Interviewer: The target is the group II intron maturase-specific domain-containing protein from Actinomycetes.

Target sequence: MFLAFLPAASADAVKRMGAVIRTWRLHLRTTTDLAELAWWINPVVRGWMNYYGYFYRTELFPLLRRINTYLVRWARRRFKRLRSFKRAHRWWKDLVQRPPALFAHWAWMTEF

Starting minibinder: DEEEEDIDDDIEFVMFLLFFGAEKLQSIIKSGDPNDPQIIEAVRSFKEYVEDAIDIIIDIREEEEEEE

Here is the predicted structure of the unmutated complex.
């Protein structure tokens, strides 16, 4: 059996995943705790990583970093002391270094 | 008032991404070595910072339209 159709499907799939991430509006959900946001998106993100990770891991990195950017924007809106980029970056570094990883994609991407 | 502060914070984030990406690229340019293998990576990284900045701008515009 020949699996020749994988490359074409991956390009459209990455575009669709980006659209899904935007619909989550993570940065606006400032009354939801970070752990609850993780519980909400981890099943979907883990599915993407499992399905596309063998052939397209590095193609996913920009999308995974975009999720992190949304989470930093969420934190800056929720906690006014984090409106300083220096404090937000330090907060982020401390957060992603803490085991166990709260978000599934932090196994591959912890930069924002 | 608070919505205006959130928009201002998002704009500041855009400026940070573009400034930081440009500074990294300028550092490679100042090295003066056109064969530096890091040039391609620096260009790719800058493209990603620009794309992230565009995403934030799109969010701002969509949020303004929802308020109308």
């Amino acid at each position: 059996m020949f699996l020749a159709f994988l490359p074409a499907a991956s390009a459209d799939a990455v575009k669709r995943m980006g659209a899904v991430i935007r619909t989550w509006r993570l940065h606006l959900r400032t009354t939801t705790d970070l752990a609850e946001l993780a519980w909400w998106i981890n099943p979907v993100v883990r599915g993407w990583m499992n399905y596309y990770g063998y052939f397209y891991r590095t193609e996913l990195f920009p999308l995974l970093r975009r999720i992190n950017t949304y989470l930093v924007r969420w934190a800056r809106r929720r906690f006014k002391r984090l409106r300083s980029f220096k404090r937000a970056h330090r907060w982020w570094k401390d957060l992603v270094q803490r085991p166990p990883a709260l978000f599934a994609h932090w196994a591959w991407m912890t930069e924002f | 008032d608070e919505e205006e502060e959130d928009i201002d914070d998002d704009i500041e984030f855009v400026m940070f991404l573009l400034f930081f990406g440009a500074e990294k690229l300028q550092s490679i340019i100042k090295s003066g070595d056109p064969n530096d293998p890091q040039i391609i990576e620096a260009v790719r990284s800058f493209k990603e910072y620009v794309e992230d900045a565009i995403d934030i701008i799109i969010d701002i515009r969509e949020e303004e339209e929802e308020e109308e």

Designer: All structures and binding effects here come from computation, not experiment.

Interviewer: How would you classify the first trial, E2->D + I56->F in the binder?

Designer: Predicted to be detrimental, so the starting design stays. Binder E2 only grazes target K80, while I56 on helix 2 rests against target R73. The variant has no reliable pose. A bulky ring may fit poorly there, but neither mutation is tested alone.

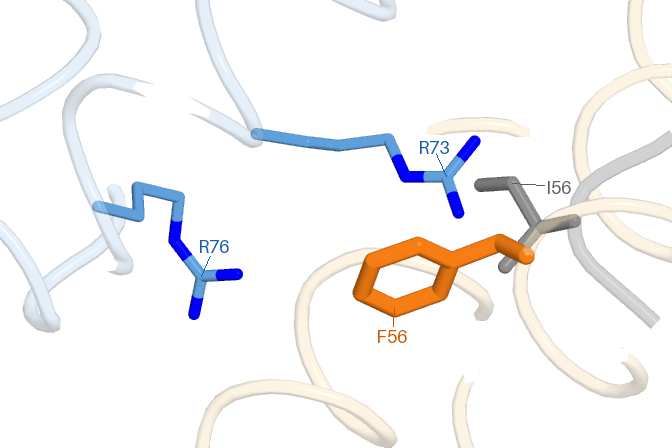
I56->F beside target R73 and R76, with the old side chain gray, the new one orange and target residues blue. Throughout, dashed lines are the polar contacts of just the one model drawn; the text goes by what most predictions agree on, which may be fewer bonds.

Interviewer: Is D6->N + F13->H + I56->L + E63->H likely to harm binding?

Designer: Yes, likely harmful, with no dependable pose. Binder D6 and E63 both form salt bridges to target R77, and these mutations remove their charges. F13, on helix 1, lies against target T69, V72, R73, F85 and F112, a patch that may suit polar histidine less well.

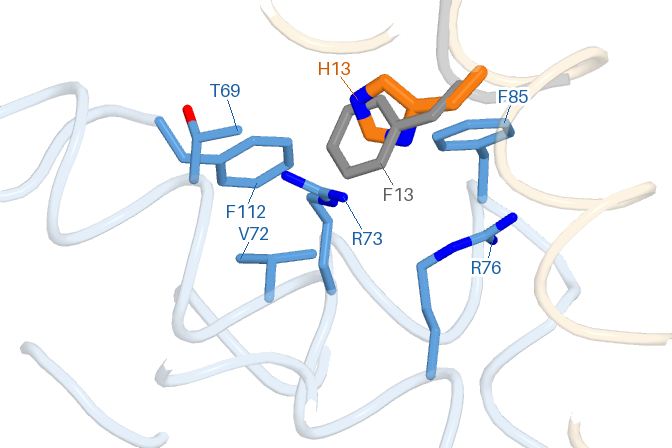
F13->H laid onto the earlier pose, with target T69, V72, R73, F85 and F112.

Interviewer: Does E48->S + D52->N improve binding?

Designer: Yes, in the prediction, and it becomes the best design so far. Both helix 2 acids give up salt bridges to target R65. Instead, S48 sits against R65, N52 hydrogen-bonds to target T69, and binder L17 reaches target F112. Small or neutral polar groups may fit this stretch better, though several contacts elsewhere lapse.

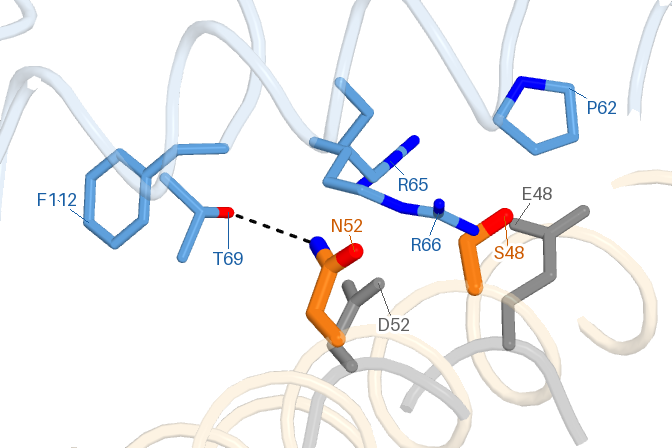
E48->S + D52->N near target P62, R65 and T69.

Interviewer: What's your estimate for I7->L + F20->N + D55->K + I56->A?

Designer: It likely impairs binding greatly, and no clear pose emerges. Binder I7 has no steady contact, but F20 lies against target F85 and H89, and D55 pairs with target R22. Shrinking F20 and I56 removes nonpolar surface, while lysine brings positive charge toward arginines. Any of these could contribute.

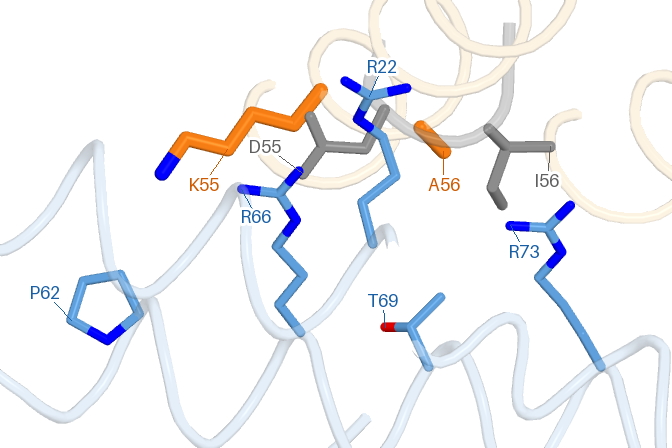
D55->K + I56->A near target R22, R66 and R73.

Interviewer: How would you classify I58->Q + E62->W?

Designer: Strongly detrimental, as modelled, without a trustworthy pose. Binder I58 leans on target R22, and E62 just brushes R22 and R25. Glutamine may cover the arginine's hydrocarbon stem less well, and tryptophan replaces an acid beside two positive charges.

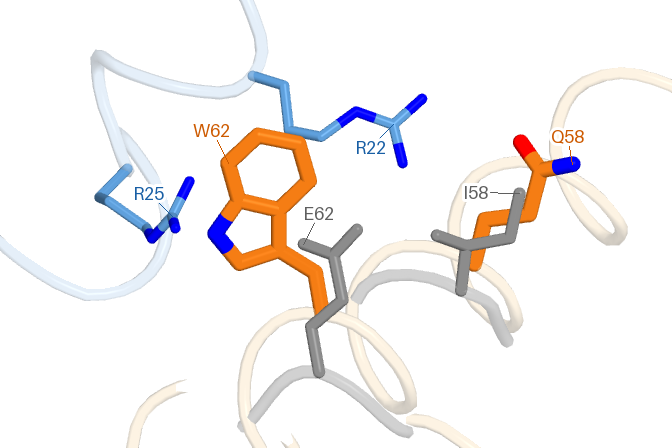
I58->Q + E62->W beside target R22 and R25.

Interviewer: Is E4->L + D55->Q likely to be harmful?

Designer: No, likely neutral, and it isn't kept. Binder position 4 has no steady contact either way. Q55 loses aspartate's bonds to target R22, but binder E62 picks up R22 and E66 pairs with target R25, which may compensate.

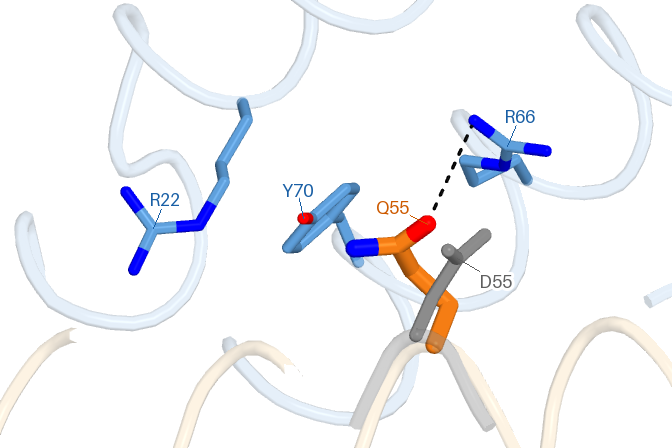
D55->Q with target R22, R66 and Y70.

Interviewer: Does D9->N + S45->E improve binding?

Designer: Yes, by prediction, and both carry forward. On helix 1, N9 gives up a salt bridge to target R83 but stays against it, adding a hydrogen bond and packing with target R76. On helix 2, E45 turns serine's faint contact with target R65 into a salt bridge, although it lies near the target's like-charged E111. Either mutation could supply the gain.

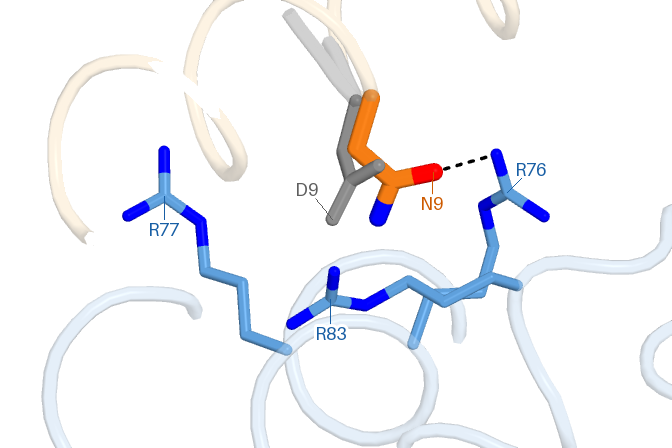
D9->N among target R76, R77 and R83.

Interviewer: What do you expect from D55->K + I56->M?

Designer: Greatly impaired binding is predicted. K55 loses aspartate's contacts with target R22 and R66, plausibly through charge repulsion. M56 still touches target R73 and adds T69, but the pose shifts, and binder N9 and N52 each lose a hydrogen bond.

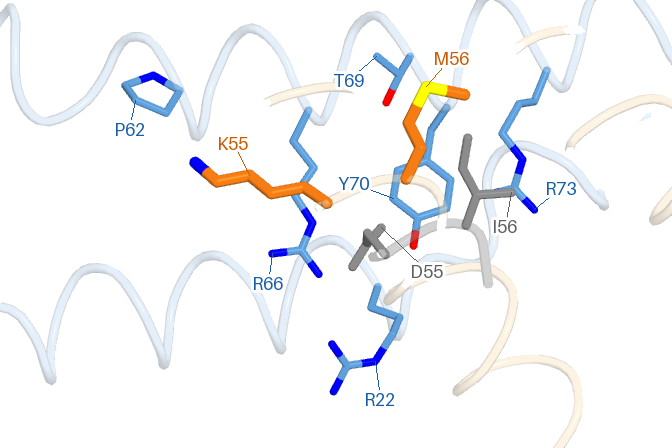
D55->K + I56->M near target R22, R66, T69 and R73.

Interviewer: Where does F13->E + I56->M fall?

Designer: Strongly detrimental in the prediction, with no settled pose. Glutamate might seem suited to target R73, but binder F13 also covers target V72, F85 and F112, where charge is probably unwelcome. I56->M may share the blame.

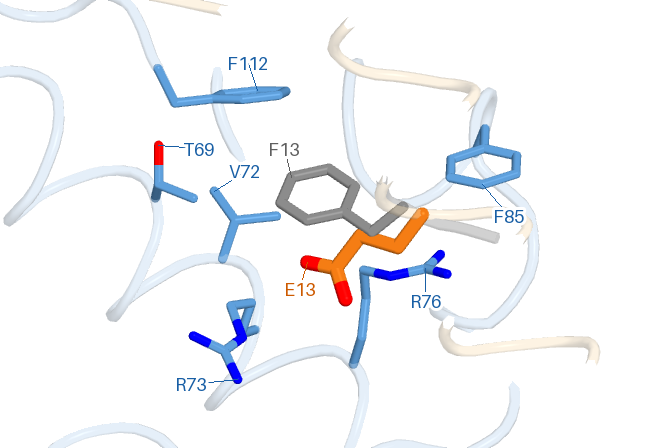
F13->E laid onto the earlier pose, with target V72, R73, F85 and F112.

Interviewer: Would D6->A + F13->Y + D59->A + E66->F hurt binding?

Designer: Yes, likely very harmful, and the pose is uncertain. Three binder acids lose their charge: D6 pairs with target R77 and R83, D59 with R22 and R73, and E66 with R25. D59 also hydrogen-bonds to target Y70. With so much removed, tyrosine's own effect can't be read.

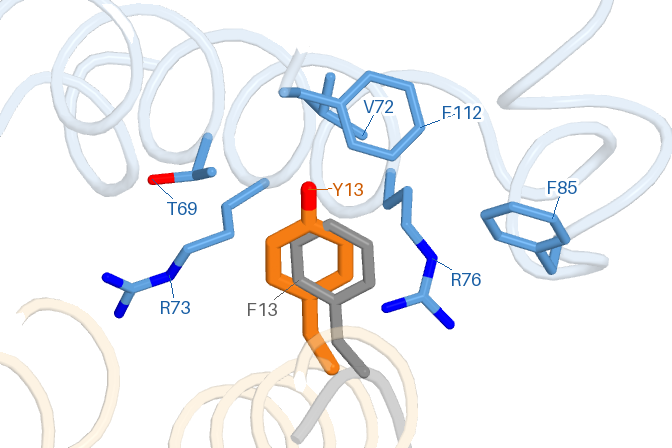
F13->Y with target V72, R73, F85 and F112.

Interviewer: Does E51->L + E62->P improve binding?

Designer: No, predicted binding is worse. Binder E51 hardly reaches the target, while E62 pairs with target R25, and neither replacement makes a steady contact. Proline may also distort helix 2, which would fit binder D55 losing its salt bridge to target R22 and I58 its packing there.

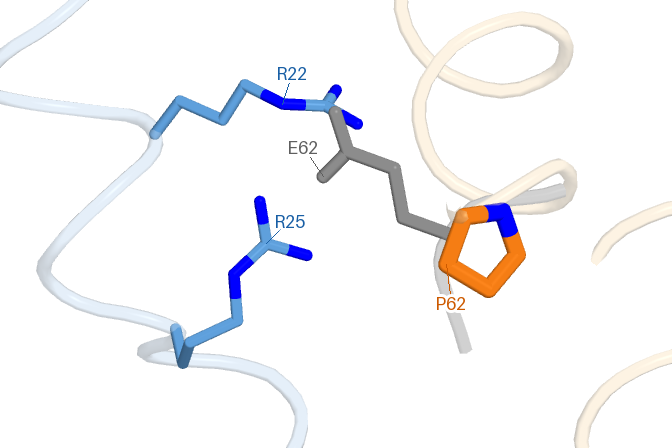
E62->P near target R22 and R25.

Interviewer: What's your estimate for F16->E + K47->R?

Designer: It likely improves binding, giving a new best design so far. Binder E16 touches target F85 as the ring did, and position 47 has no steady contact either way. Nearby, binder L17 gains F85 and E12 pairs with target R83, which D6 releases. Helix 1 may settle better, but the mutated residues' own contacts don't explain the gain.

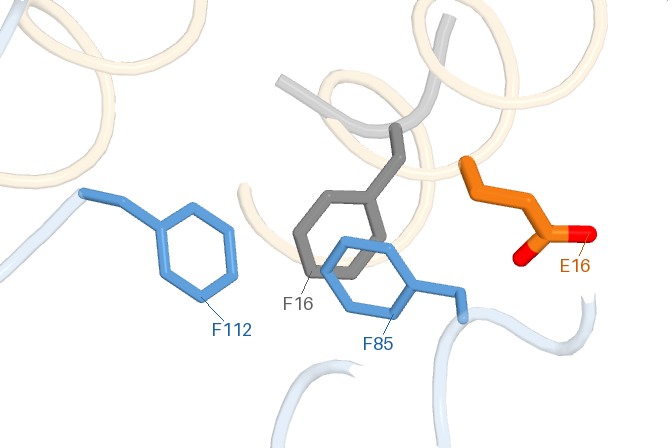
F16->E beside target F85 and F112.

Interviewer: How would you classify E12->D + N52->D + D59->H + E63->R?

Designer: Predicted to be strongly detrimental. The shorter D12 loses target R83. H59 keeps the hydrogen bond to target Y70 but loses both salt bridges, and R63 sets a positive charge beside target R77, formerly glutamate's partner. D52 gains a salt bridge to target R66, apparently too little to compensate.

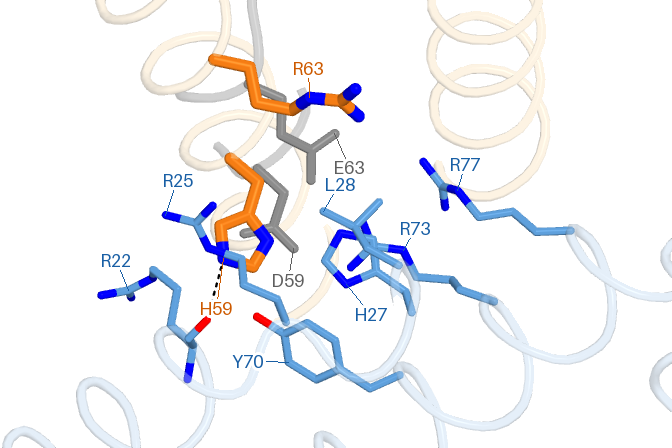
D59->H + E63->R near target R22, H27, Y70, R73 and R77.

Interviewer: Is F13->Y + D55->Y likely to be harmful?

Designer: Yes, likely very harmful. Y13 gains a hydrogen bond to target H89 but loses target F112, as does binder L17. Y55 rests on target R66 without aspartate's salt bridges. An earlier trial tolerates losing that acid, so I suspect the bulk at 55 or the hydroxyl at 13.

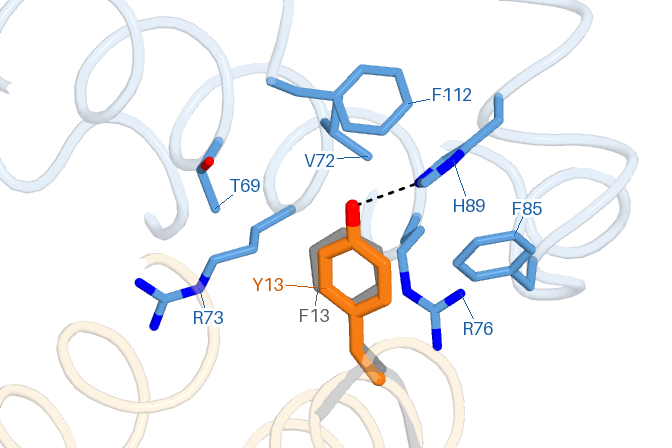
F13->Y with target R73, F85, H89 and F112.

Interviewer: Does F20->Y + E51->D + D55->Q + E67->A improve binding?

Designer: Yes, as computed, and all four are kept. Y20 stays on target F85 but leaves H89. Q55 trades salt bridges for a hydrogen bond to target R22 and still lies against R66. Binder positions 51 and 67 have no steady contacts. Glutamine looks acceptable at 55, but the contacts don't show what drives the improvement.

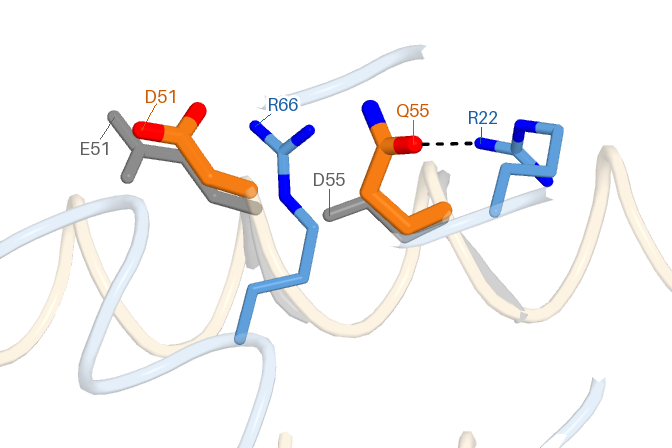
D55->Q + E51->D with target R22 and R66.

Interviewer: What do you expect from D10->E + F13->D + Y20->N + Q55->K?

Designer: It likely impairs binding severely, leaving no convincing pose. Both binder rings that touch target F85 disappear, and lysine again stands where target R22 and R66 could repel it. Binder D10 pairs with target R73 and R77; glutamate keeps that charge but changes its reach.

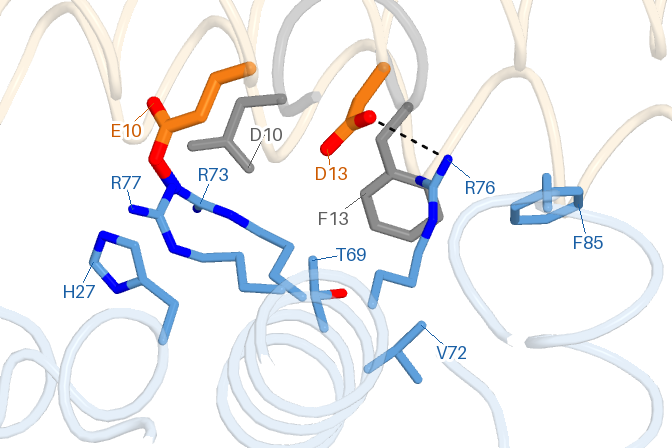
F13->D + D10->E near target V72, R73, R77 and F85.

Interviewer: Which design is best overall?

Designer: The one from trial 15, which also carries the mutations from trials 3, 7 and 12. It has a confident modelled interface and far better predicted binding than the start.

Final sequence: DEEEEDIDNDIEFVMELLFYGAEKLQSIIKSGDPNDPQIIEAVREFRSYVDNAIQIIIDIREEEEEAE

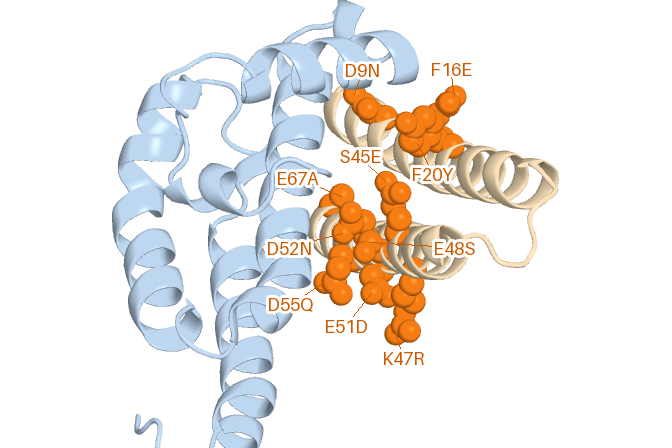
The final complex, target pale blue and binder pale orange, with side chains that differ from the start as orange spheres.

Interviewer: What does this target want from a binder?

Designer: The predictions favor acids facing its arginines, around a nonpolar core. Binder D6, D10 and E63 pair with target R77, E5 and E12 with R83, and D10 and D59 with R73, while D59 also holds R22 and Y70. In the core, binder F13 covers target V72, F85 and F112, supported by L17 and a ring at 20, and I56 and I58 rest on target R73 and R22.

Not every arginine needs an acid: the favored design has neutral polar N9, S48, N52 and Q55 against target R76, R65, T69 and R22, respectively. The predictions argue against replacing binder F13, I56 or D59, positive charge at 55 or 63, and proline or tryptophan at 62. Every trial combines mutations, so each single-position preference remains an inference.